Engineer: What is the starting design, and how does it sit on its target?

Analyst: It is an antibody Fv against small redox-active disulfide protein 2 from Acidaminobacter.

Target sequence: MLIKIYGHGCDKCEKMYTLVLEILAEKGMEAEVEKVESLMDIYKAGVMTTPAMSIDGTMVYAANAVPGRSSLEALLLKNKG

Starting design: VH: QVQLQQSDAELVKPGASVKISCKASGYLFIFNLMHWAKQKPEQGLEWIGYIFPYDGDTKYNEKFKGKATLTADKSSSTAYMQLNSLTSEDSAVYFCKRAGPDHWGQGTTLTVSS VL: DIQMTQSPASLSVSVGETVTITCRASENIDFFLAWYQQKQGKSPQLLVYAASNLADGVPSRFSGSGSGTQYSLKINSLQSEDFGSYYCQHSWNDGITFGGGTRLEIK

The predicted pose of the binder on its target:
């Protein structure tokens, strides 16, 4: 499972990244997490709102907010490869 | 395949209210912003606002505060826009649009006629 | 609030000509600009996103360029199916701002 978290200089994006790592560790989930911070790479992905998150190439989250921990956990478990 | 299906055209009288719907499929509705836009005949597009269906948070273009109210129903994956105190200036095509560069609804034509 | 100034407002050209449409932002928008084509009675269709990335299925005669506050859409060798309206759009974490539009008519 490849998770990408998109953000450039964004406090909410860092919070989401940290939450994802914590959830994966707590649940023992095997995943590669990539932080995408380059504006060029963000452009190439078509991201216009951060934080955004893709799982295995599918954009699953795009908002100007961080979801609650339990909701993010459910999202990750639902998309577990 | 992301789809945004809007409700049918409306013909209403001045002073009434209308509620336009936008049903989403093919993506995670609750985790993606939904935007709304207005286009009067032979005029450009105006942004109305967005809703985050996850928690119902909204942001409005100042021009549309008091005119438009955005809501979302997570269980039906449907976003709504209510327009109040209608005048002929509200006659337009209204679009919903998800977050990101593409994916627009087909538009809902509103005609306000006395 | 970010303002987008799009020019020209309308343009009458012949098939085969090259067209350039411009958008100027009131402040730096860091390449977060899209271009849309809209046919009468239809919803907008994406042409370019992130200032210069051509959307899937869009002909290579379309190209986007620019940075900072100045952006352009270029249509080389105009075809009859290219007439319609064109809009630039900025969106980055805030709302959406549209340019005023360009009506492209075939002479």
């Amino acid at each position: 499972m490849l998770i990408k978290i998109y953000g450039h200089g964004c406090d909410k994006c860092e919070k989401m990244y940290t939450l994802v790592l914590e959830i994966l560790a707590e649940k023992g989930m095997e995943a590669e997490v990539e932080k995408v911070e380059s504006l060029m790479d963000i452009y190439k992905a078509g991201v216009m709102t951060t934080p955004a998150m893709s799982i295995d190439g599918t954009m699953v989250y795009a908002a100007n907010a961080v979801p609650g921990r339990s909701s993010l956990e459910a999202l990750l478990l639902k998309n577990k490869g | 395949q992301v789809q945004l299906q809007q409700s049918d055209a409306e013909l209403v009288k001045p002073g009434a209210s209308v509620k336009i719907s936008c049903k989403a499929s093919g993506y995670l509705f609750i985790f993606n912003l939904m935007h709304w836009a207005k286009q009067k005949p032979e005029q450009g597009l105006e942004w109305i606002g967005y809703i985050f269906p996850y928690d119902g948070d909204t942001k409005y273009n100042e021009k549309f505060k008091g005119k438009a109210t955005l809501t979302a129903d997570k269980s039906s994956s449907t976003a709504y826009m209510q327009l109040n105190s209608l005048t002929s200036e509200d006659s337009a095509v209204y679009f919903c649009k998800r977050a990101g560069p593409d994916h627009w609804g087909q538009g809902t034509t509103l005609t306000v006629s006395s | 609030d970010i303002q987008m100034t799009q020019s020209p407002a309308s343009l009458s050209v012949s098939v085969g000509e090259t067209v350039t449409i411009t958008c100027r932002a009131s402040e730096n928008i860091d390449f977060f600009l899209a271009w849309y084509q809209q046919k009468q009675g239809k919803s907008p269709q994406l042409l370019v996103y992130a200032a210069s990335n051509l959307a899937d299925g869009v002909p290579s005669r379309f190209s986007g360029s620019g940075s900072g506050t100045q952006y352009s859409l270029k249509i080389n060798s105009l075809q009859s199916e290219d007439f319609g309206s064109y809009y630039c759009q900025h969106s980055w974490n805030d709302g959406i701002t549209f340019g005023g539009g360009t009506r492209l008519e075939i002479k």

Numbering is sequential along each chain. All structures here are models, and every effect on binding is computed rather than measured.

The heavy chain covers the target's strand around Tyr61, the following loop and the helix carrying Ser71 and Leu75. Heavy Phe31 and Leu33 form backbone hydrogen bonds with target Ala62. The light chain meets the helix around target Tyr43, while light Asn93 hydrogen-bonds to the neighbouring loop at Met48 and Thr50.

Engineer: What does light F31I do?

Analyst: Predicted binding is about the same, so the parent sequence stays. In CDR-L1, isoleucine keeps the ring's contact with target Tyr43 and adds Met40, while light Phe32 loses target Ile42 and Met48. An aromatic ring seems unnecessary at position 31.

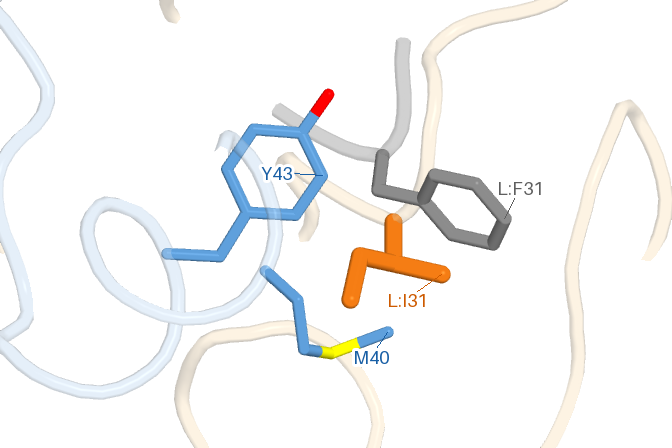
Light F31I beside target Met40 and Tyr43, with the old side chain gray, the new one orange and target residues blue. Dashes in these pictures mark polar contacts in a single prediction; a bond that most other predictions lack is treated as absent in the text.

Engineer: And heavy L33D + heavy G100D + light D30G?

Analyst: Computed binding goes down sharply, and the variant is dropped. It cannot be placed reliably on the target, so its contacts are unknown. In the parent, heavy Leu33 touches target Ala63, heavy Gly100 lies close to Gly46 and Met48, and light Asp30 meets Leu39 and Tyr43. Burying aspartates against largely nonpolar surface could be costly, but no change is isolated.

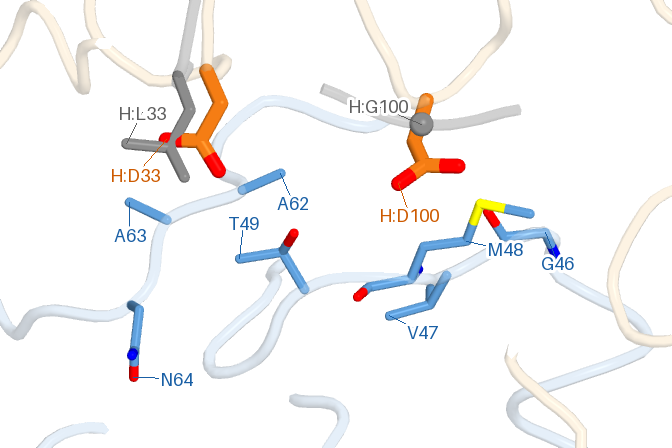
Heavy G100D and L33D, laid onto the parent's pose, near target Gly46, Met48, Ala62 and Ala63.

Engineer: What about heavy L28P + heavy Y54K + light Y49M?

Analyst: That ranks worse and is not kept. Heavy Pro28 retains leucine's contacts with target Val60 and Leu75. Heavy Tyr54 rests against target Pro67 and hydrogen-bonds to Gly68 and Ser71, whereas lysine only grazes Ser71. Light Met49 loosens the tyrosine's contact with target Gly46. Either loss might contribute.

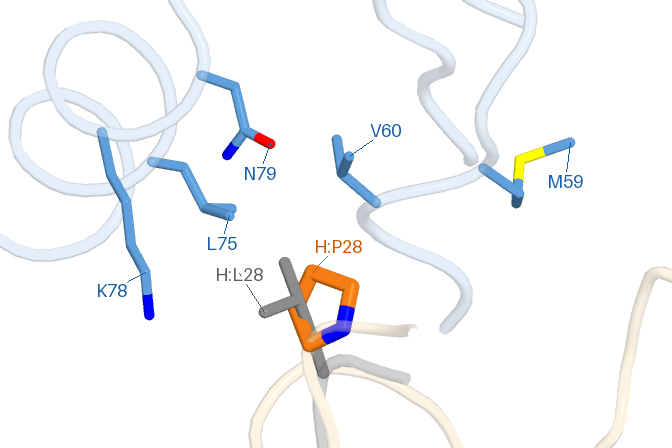
Heavy L28P near target Val60 and Leu75.

Engineer: How does heavy L28T + heavy Y54E + light F32M fare?

Analyst: It is predicted to improve binding and becomes the parent sequence. Heavy Thr28 keeps target Val60 but loses Leu75, and heavy Glu54 keeps only the hydrogen bond to Ser71. Light Met32 touches target Tyr43, giving up the ring's contacts with Leu39, Ile42 and Met48. Elsewhere, heavy Leu33 reaches target Thr49, and light Tyr49 gains contact with Lys44 and a hydrogen bond to its backbone. The changed residues themselves lose contacts, so the reason is unclear, and none can take sole credit.

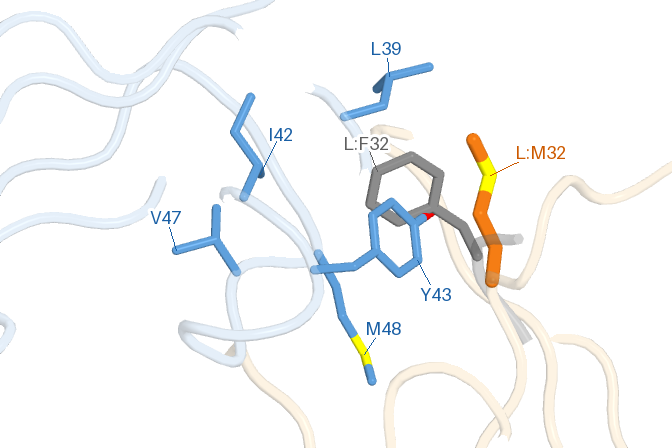
Light F32M near target Leu39, Ile42, Tyr43 and Met48.

Engineer: What happens with heavy F52W?

Analyst: There is a large predicted loss, so phenylalanine stays. Both rings touch target Tyr61, Ala63 and Ala65 from CDR-H2, but heavy Glu54 now loses its hydrogen bond to target Ser71. The bulkier indole may disturb the loop's fit.

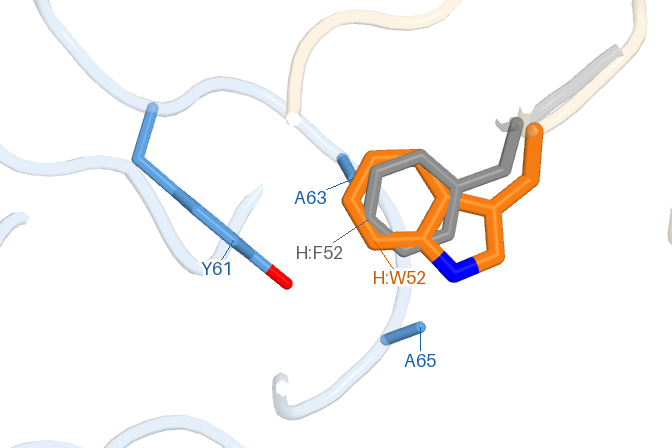
Heavy F52W beside target Tyr61, Ala63 and Ala65.

Engineer: And heavy F31G?

Analyst: It ranks far worse and is discarded. Glycine preserves the backbone hydrogen bond with target Ala62 but gives up the ring's contacts with Tyr61, Ser71 and Leu75. Light Tyr49 also loses its bond to target Lys44. The phenylalanine probably matters because it fills a largely hydrophobic space between strand and helix.

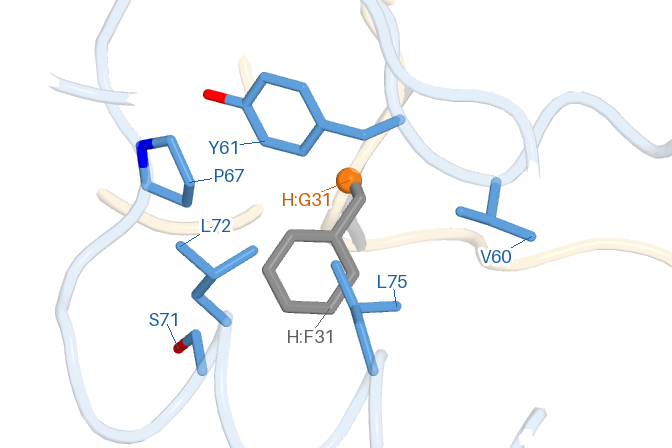
Heavy F31G near target Tyr61, Ser71 and Leu75.

Engineer: What comes of heavy E54Q + heavy G100Y + light W92F?

Analyst: The combination is predicted to impair binding severely, and the parent stands. No dependable arrangement of the complex emerges. In the parent, heavy Glu54 bonds to target Ser71, and light Trp92 spans Leu39, Ile42, Tyr43, Met48 and Thr50. A smaller ring could cover less of that patch, and heavy Tyr100 could crowd CDR-H3, but the causes cannot be separated.

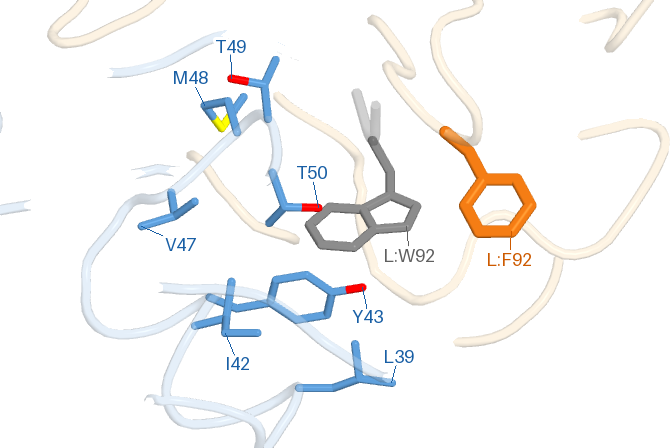
Light W92F near target Leu39, Ile42, Tyr43, Met48 and Thr50.

Engineer: What does light N53E do?

Analyst: Computed binding goes up, and the change joins the parent sequence. This CDR-L2 asparagine only brushes target Lys44. Glutamate is longer and negatively charged, and it lies against the lysine and forms a salt bridge, which likely explains the gain.

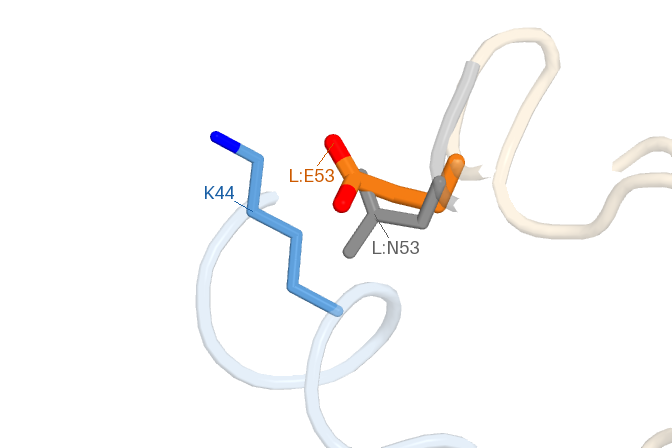
Light N53E beside target Lys44.

Engineer: How about heavy F52Y?

Analyst: It ranks far lower, so it is left out. Tyrosine keeps the contacts with target Tyr61, Ala63 and Ala65 and adds a hydrogen bond to Tyr61, while heavy Thr28 loses Val60. The contacts do not explain so large a drop. As with tryptophan, the site may lack room for anything beyond phenylalanine.

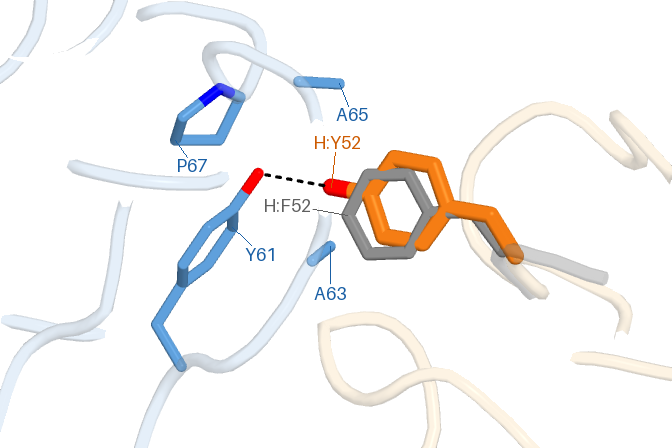
Heavy F52Y near target Tyr61, Ala63, Ala65 and Pro67.

Engineer: And light S91Y?

Analyst: That gives a predicted loss, and serine stays. In CDR-L3, tyrosine turns a glancing contact with target Met48 into a firm one, and light Asn93 gains target Asn64. However, light Trp92 loses target Leu39 and Ile42, and heavy Thr28 loses Val60. The new ring may displace its neighbour from a more useful position.

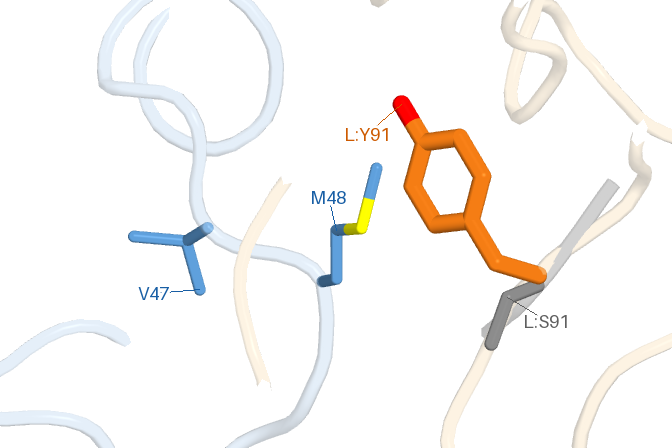
Light S91Y beside target Val47 and Met48.

Engineer: What is the effect of heavy F52G?

Analyst: Computed binding goes down, and the parent is unchanged. The ring's contacts with target Tyr61, Ala63 and Ala65 vanish. Heavy Thr28 loses target Val60, and hydrogen bonds from heavy Asn32 to Ala62 and light Asn93 to Asn64 go too. Still, the loss is smaller than with tryptophan or tyrosine, suggesting that overfilling this site costs more than emptying it.

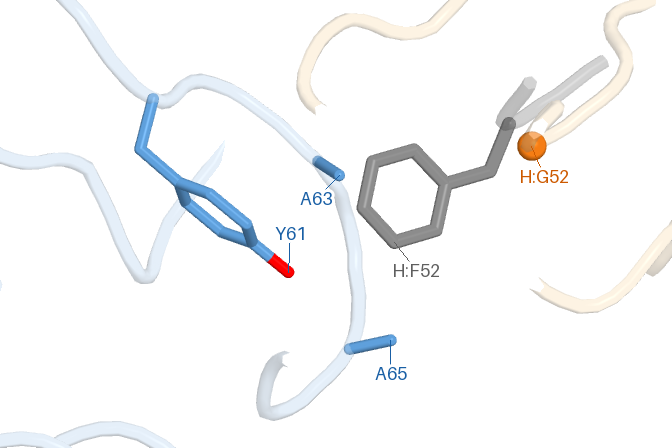
Heavy F52G near target Tyr61, Ala63 and Ala65.

Engineer: What about heavy N32F?

Analyst: It ranks better and is carried forward. The CDR-H1 asparagine hydrogen-bonds to the backbone of target Ala62, whereas phenylalanine lies along Met59, Val60, Tyr61 and Ala62. Covering that hydrophobic strand apparently outweighs the lost bond, even though heavy Thr28 also lets go of target Val60 and light Asn93 loses its bond to Asn64.

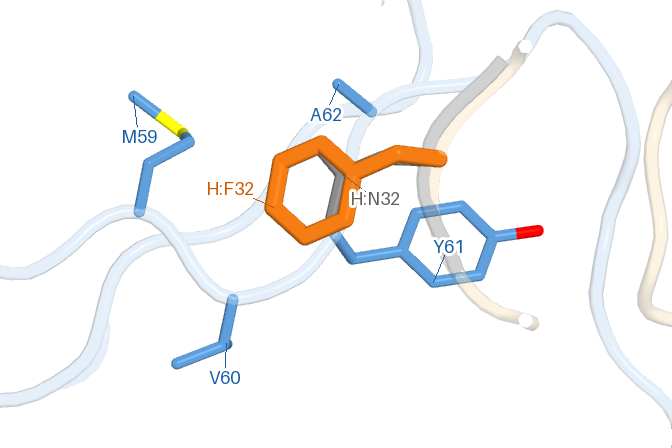
Heavy N32F along target Met59, Val60, Tyr61 and Ala62.

Engineer: How does heavy G100K fare?

Analyst: The predicted loss is large, so glycine remains. Lysine reaches target Gly46 and Met59 and hydrogen-bonds to the backbone of Ala45. But heavy Pro101 loses target Gly46 and Met48, and light Tyr49 loses its bond to Lys44. CDR-H3 may need glycine's small size or flexibility to sit close. That fits the earlier steps with aspartate and tyrosine here, though those include other changes.

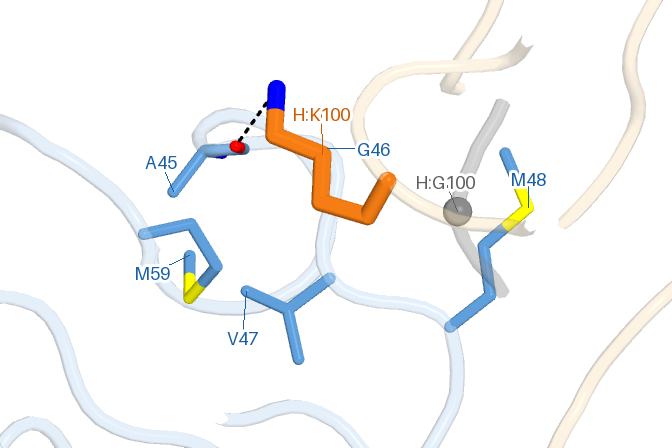
Heavy G100K near target Ala45, Gly46, Met48 and Met59.

Engineer: And heavy F32H + heavy A99R + light F31S?

Analyst: Computed binding falls steeply, and none is kept. Heavy His32 retains target Met59, Val60 and Tyr61 but loses Ala62, and light Ser31 gives up Met40. Heavy Arg99, replacing an alanine that scarcely meets the target, contacts Met48 and bonds to its backbone. Meanwhile heavy Pro101 shifts from target Gly46 and Met48 to Met59, and light Ser91 loses a backbone bond to Tyr43. Crowding in CDR-H3 is plausible, but the step does not isolate it.

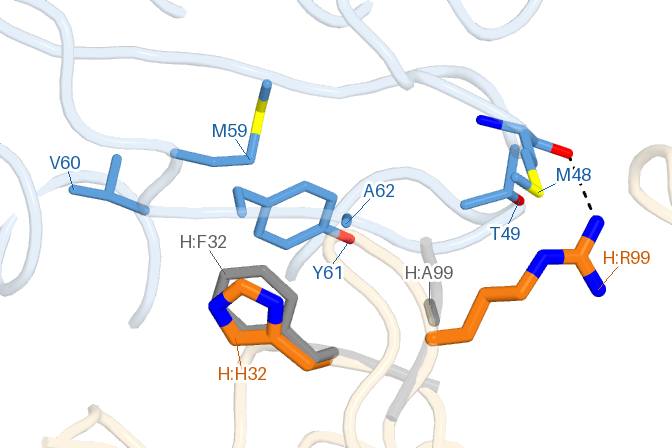
Heavy F32H and A99R near target Met48, Thr49 and the strand from Met59 to Ala62.

Engineer: What does light Y49F do?

Analyst: It ranks level with the parent, which is retained. This framework ring still touches target Lys44 and Gly46 but no longer hydrogen-bonds to the Lys44 backbone. The hydroxyl appears to add little.

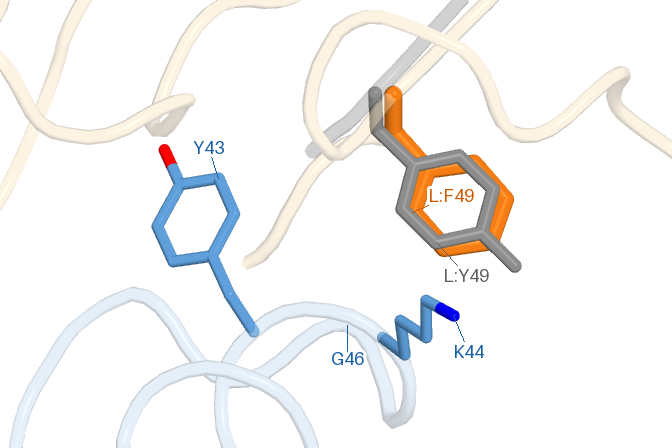
Light Y49F near target Tyr43, Lys44 and Gly46.

Engineer: Which design comes out on top?

Analyst: The one carrying heavy L28T + N32F + Y54E and light F32M + N53E. It ranks far higher than the start, with a confidently predicted interface. In that model, heavy Thr28 hydrogen-bonds to target Lys78, and heavy Glu54 touches Pro67 and bonds to Gly68 and Ser71.

Final design: VH: QVQLQQSDAELVKPGASVKISCKASGYTFIFFLMHWAKQKPEQGLEWIGYIFPEDGDTKYNEKFKGKATLTADKSSSTAYMQLNSLTSEDSAVYFCKRAGPDHWGQGTTLTVSS VL: DIQMTQSPASLSVSVGETVTITCRASENIDFMLAWYQQKQGKSPQLLVYAASELADGVPSRFSGSGSGTQYSLKINSLQSEDFGSYYCQHSWNDGITFGGGTRLEIK

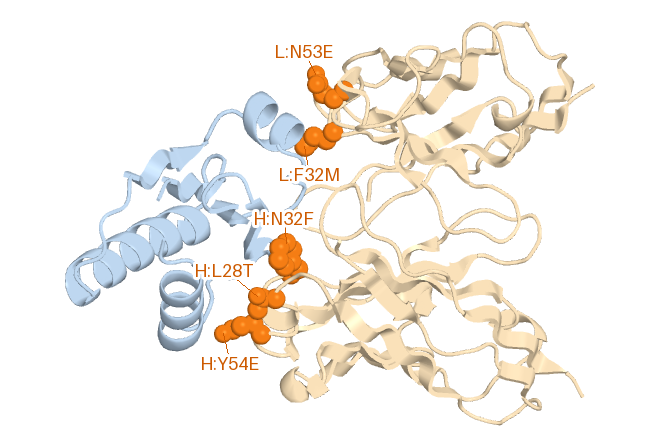
The whole final complex, with the target pale blue, the binder pale orange and side chains that differ from the start as orange spheres.

Engineer: So what does this target want from a binder?

Analyst: The predictions favor phenylalanines at heavy 31, 32 and 52, covering the target's strand and loop from Met59 to Ala65 and reaching Leu75. They also favor an acidic side chain at light 53, opposite target Lys44. The best models keep backbone hydrogen bonds from heavy 31 and 33 to target Ala62, light Trp92 over the Ile42 and Met48 patch, and light Asn93 bonded to Met48 and Thr50, though no step tests these alone. Light 31 accepts isoleucine, and light 49 needs no hydroxyl.

The predictions argue against stripping the rings from heavy 31 or 52, enlarging heavy 52, or putting bulk at heavy Gly100 or light Ser91. On this surface, a new contact can come with a predicted loss when neighbouring residues give up theirs.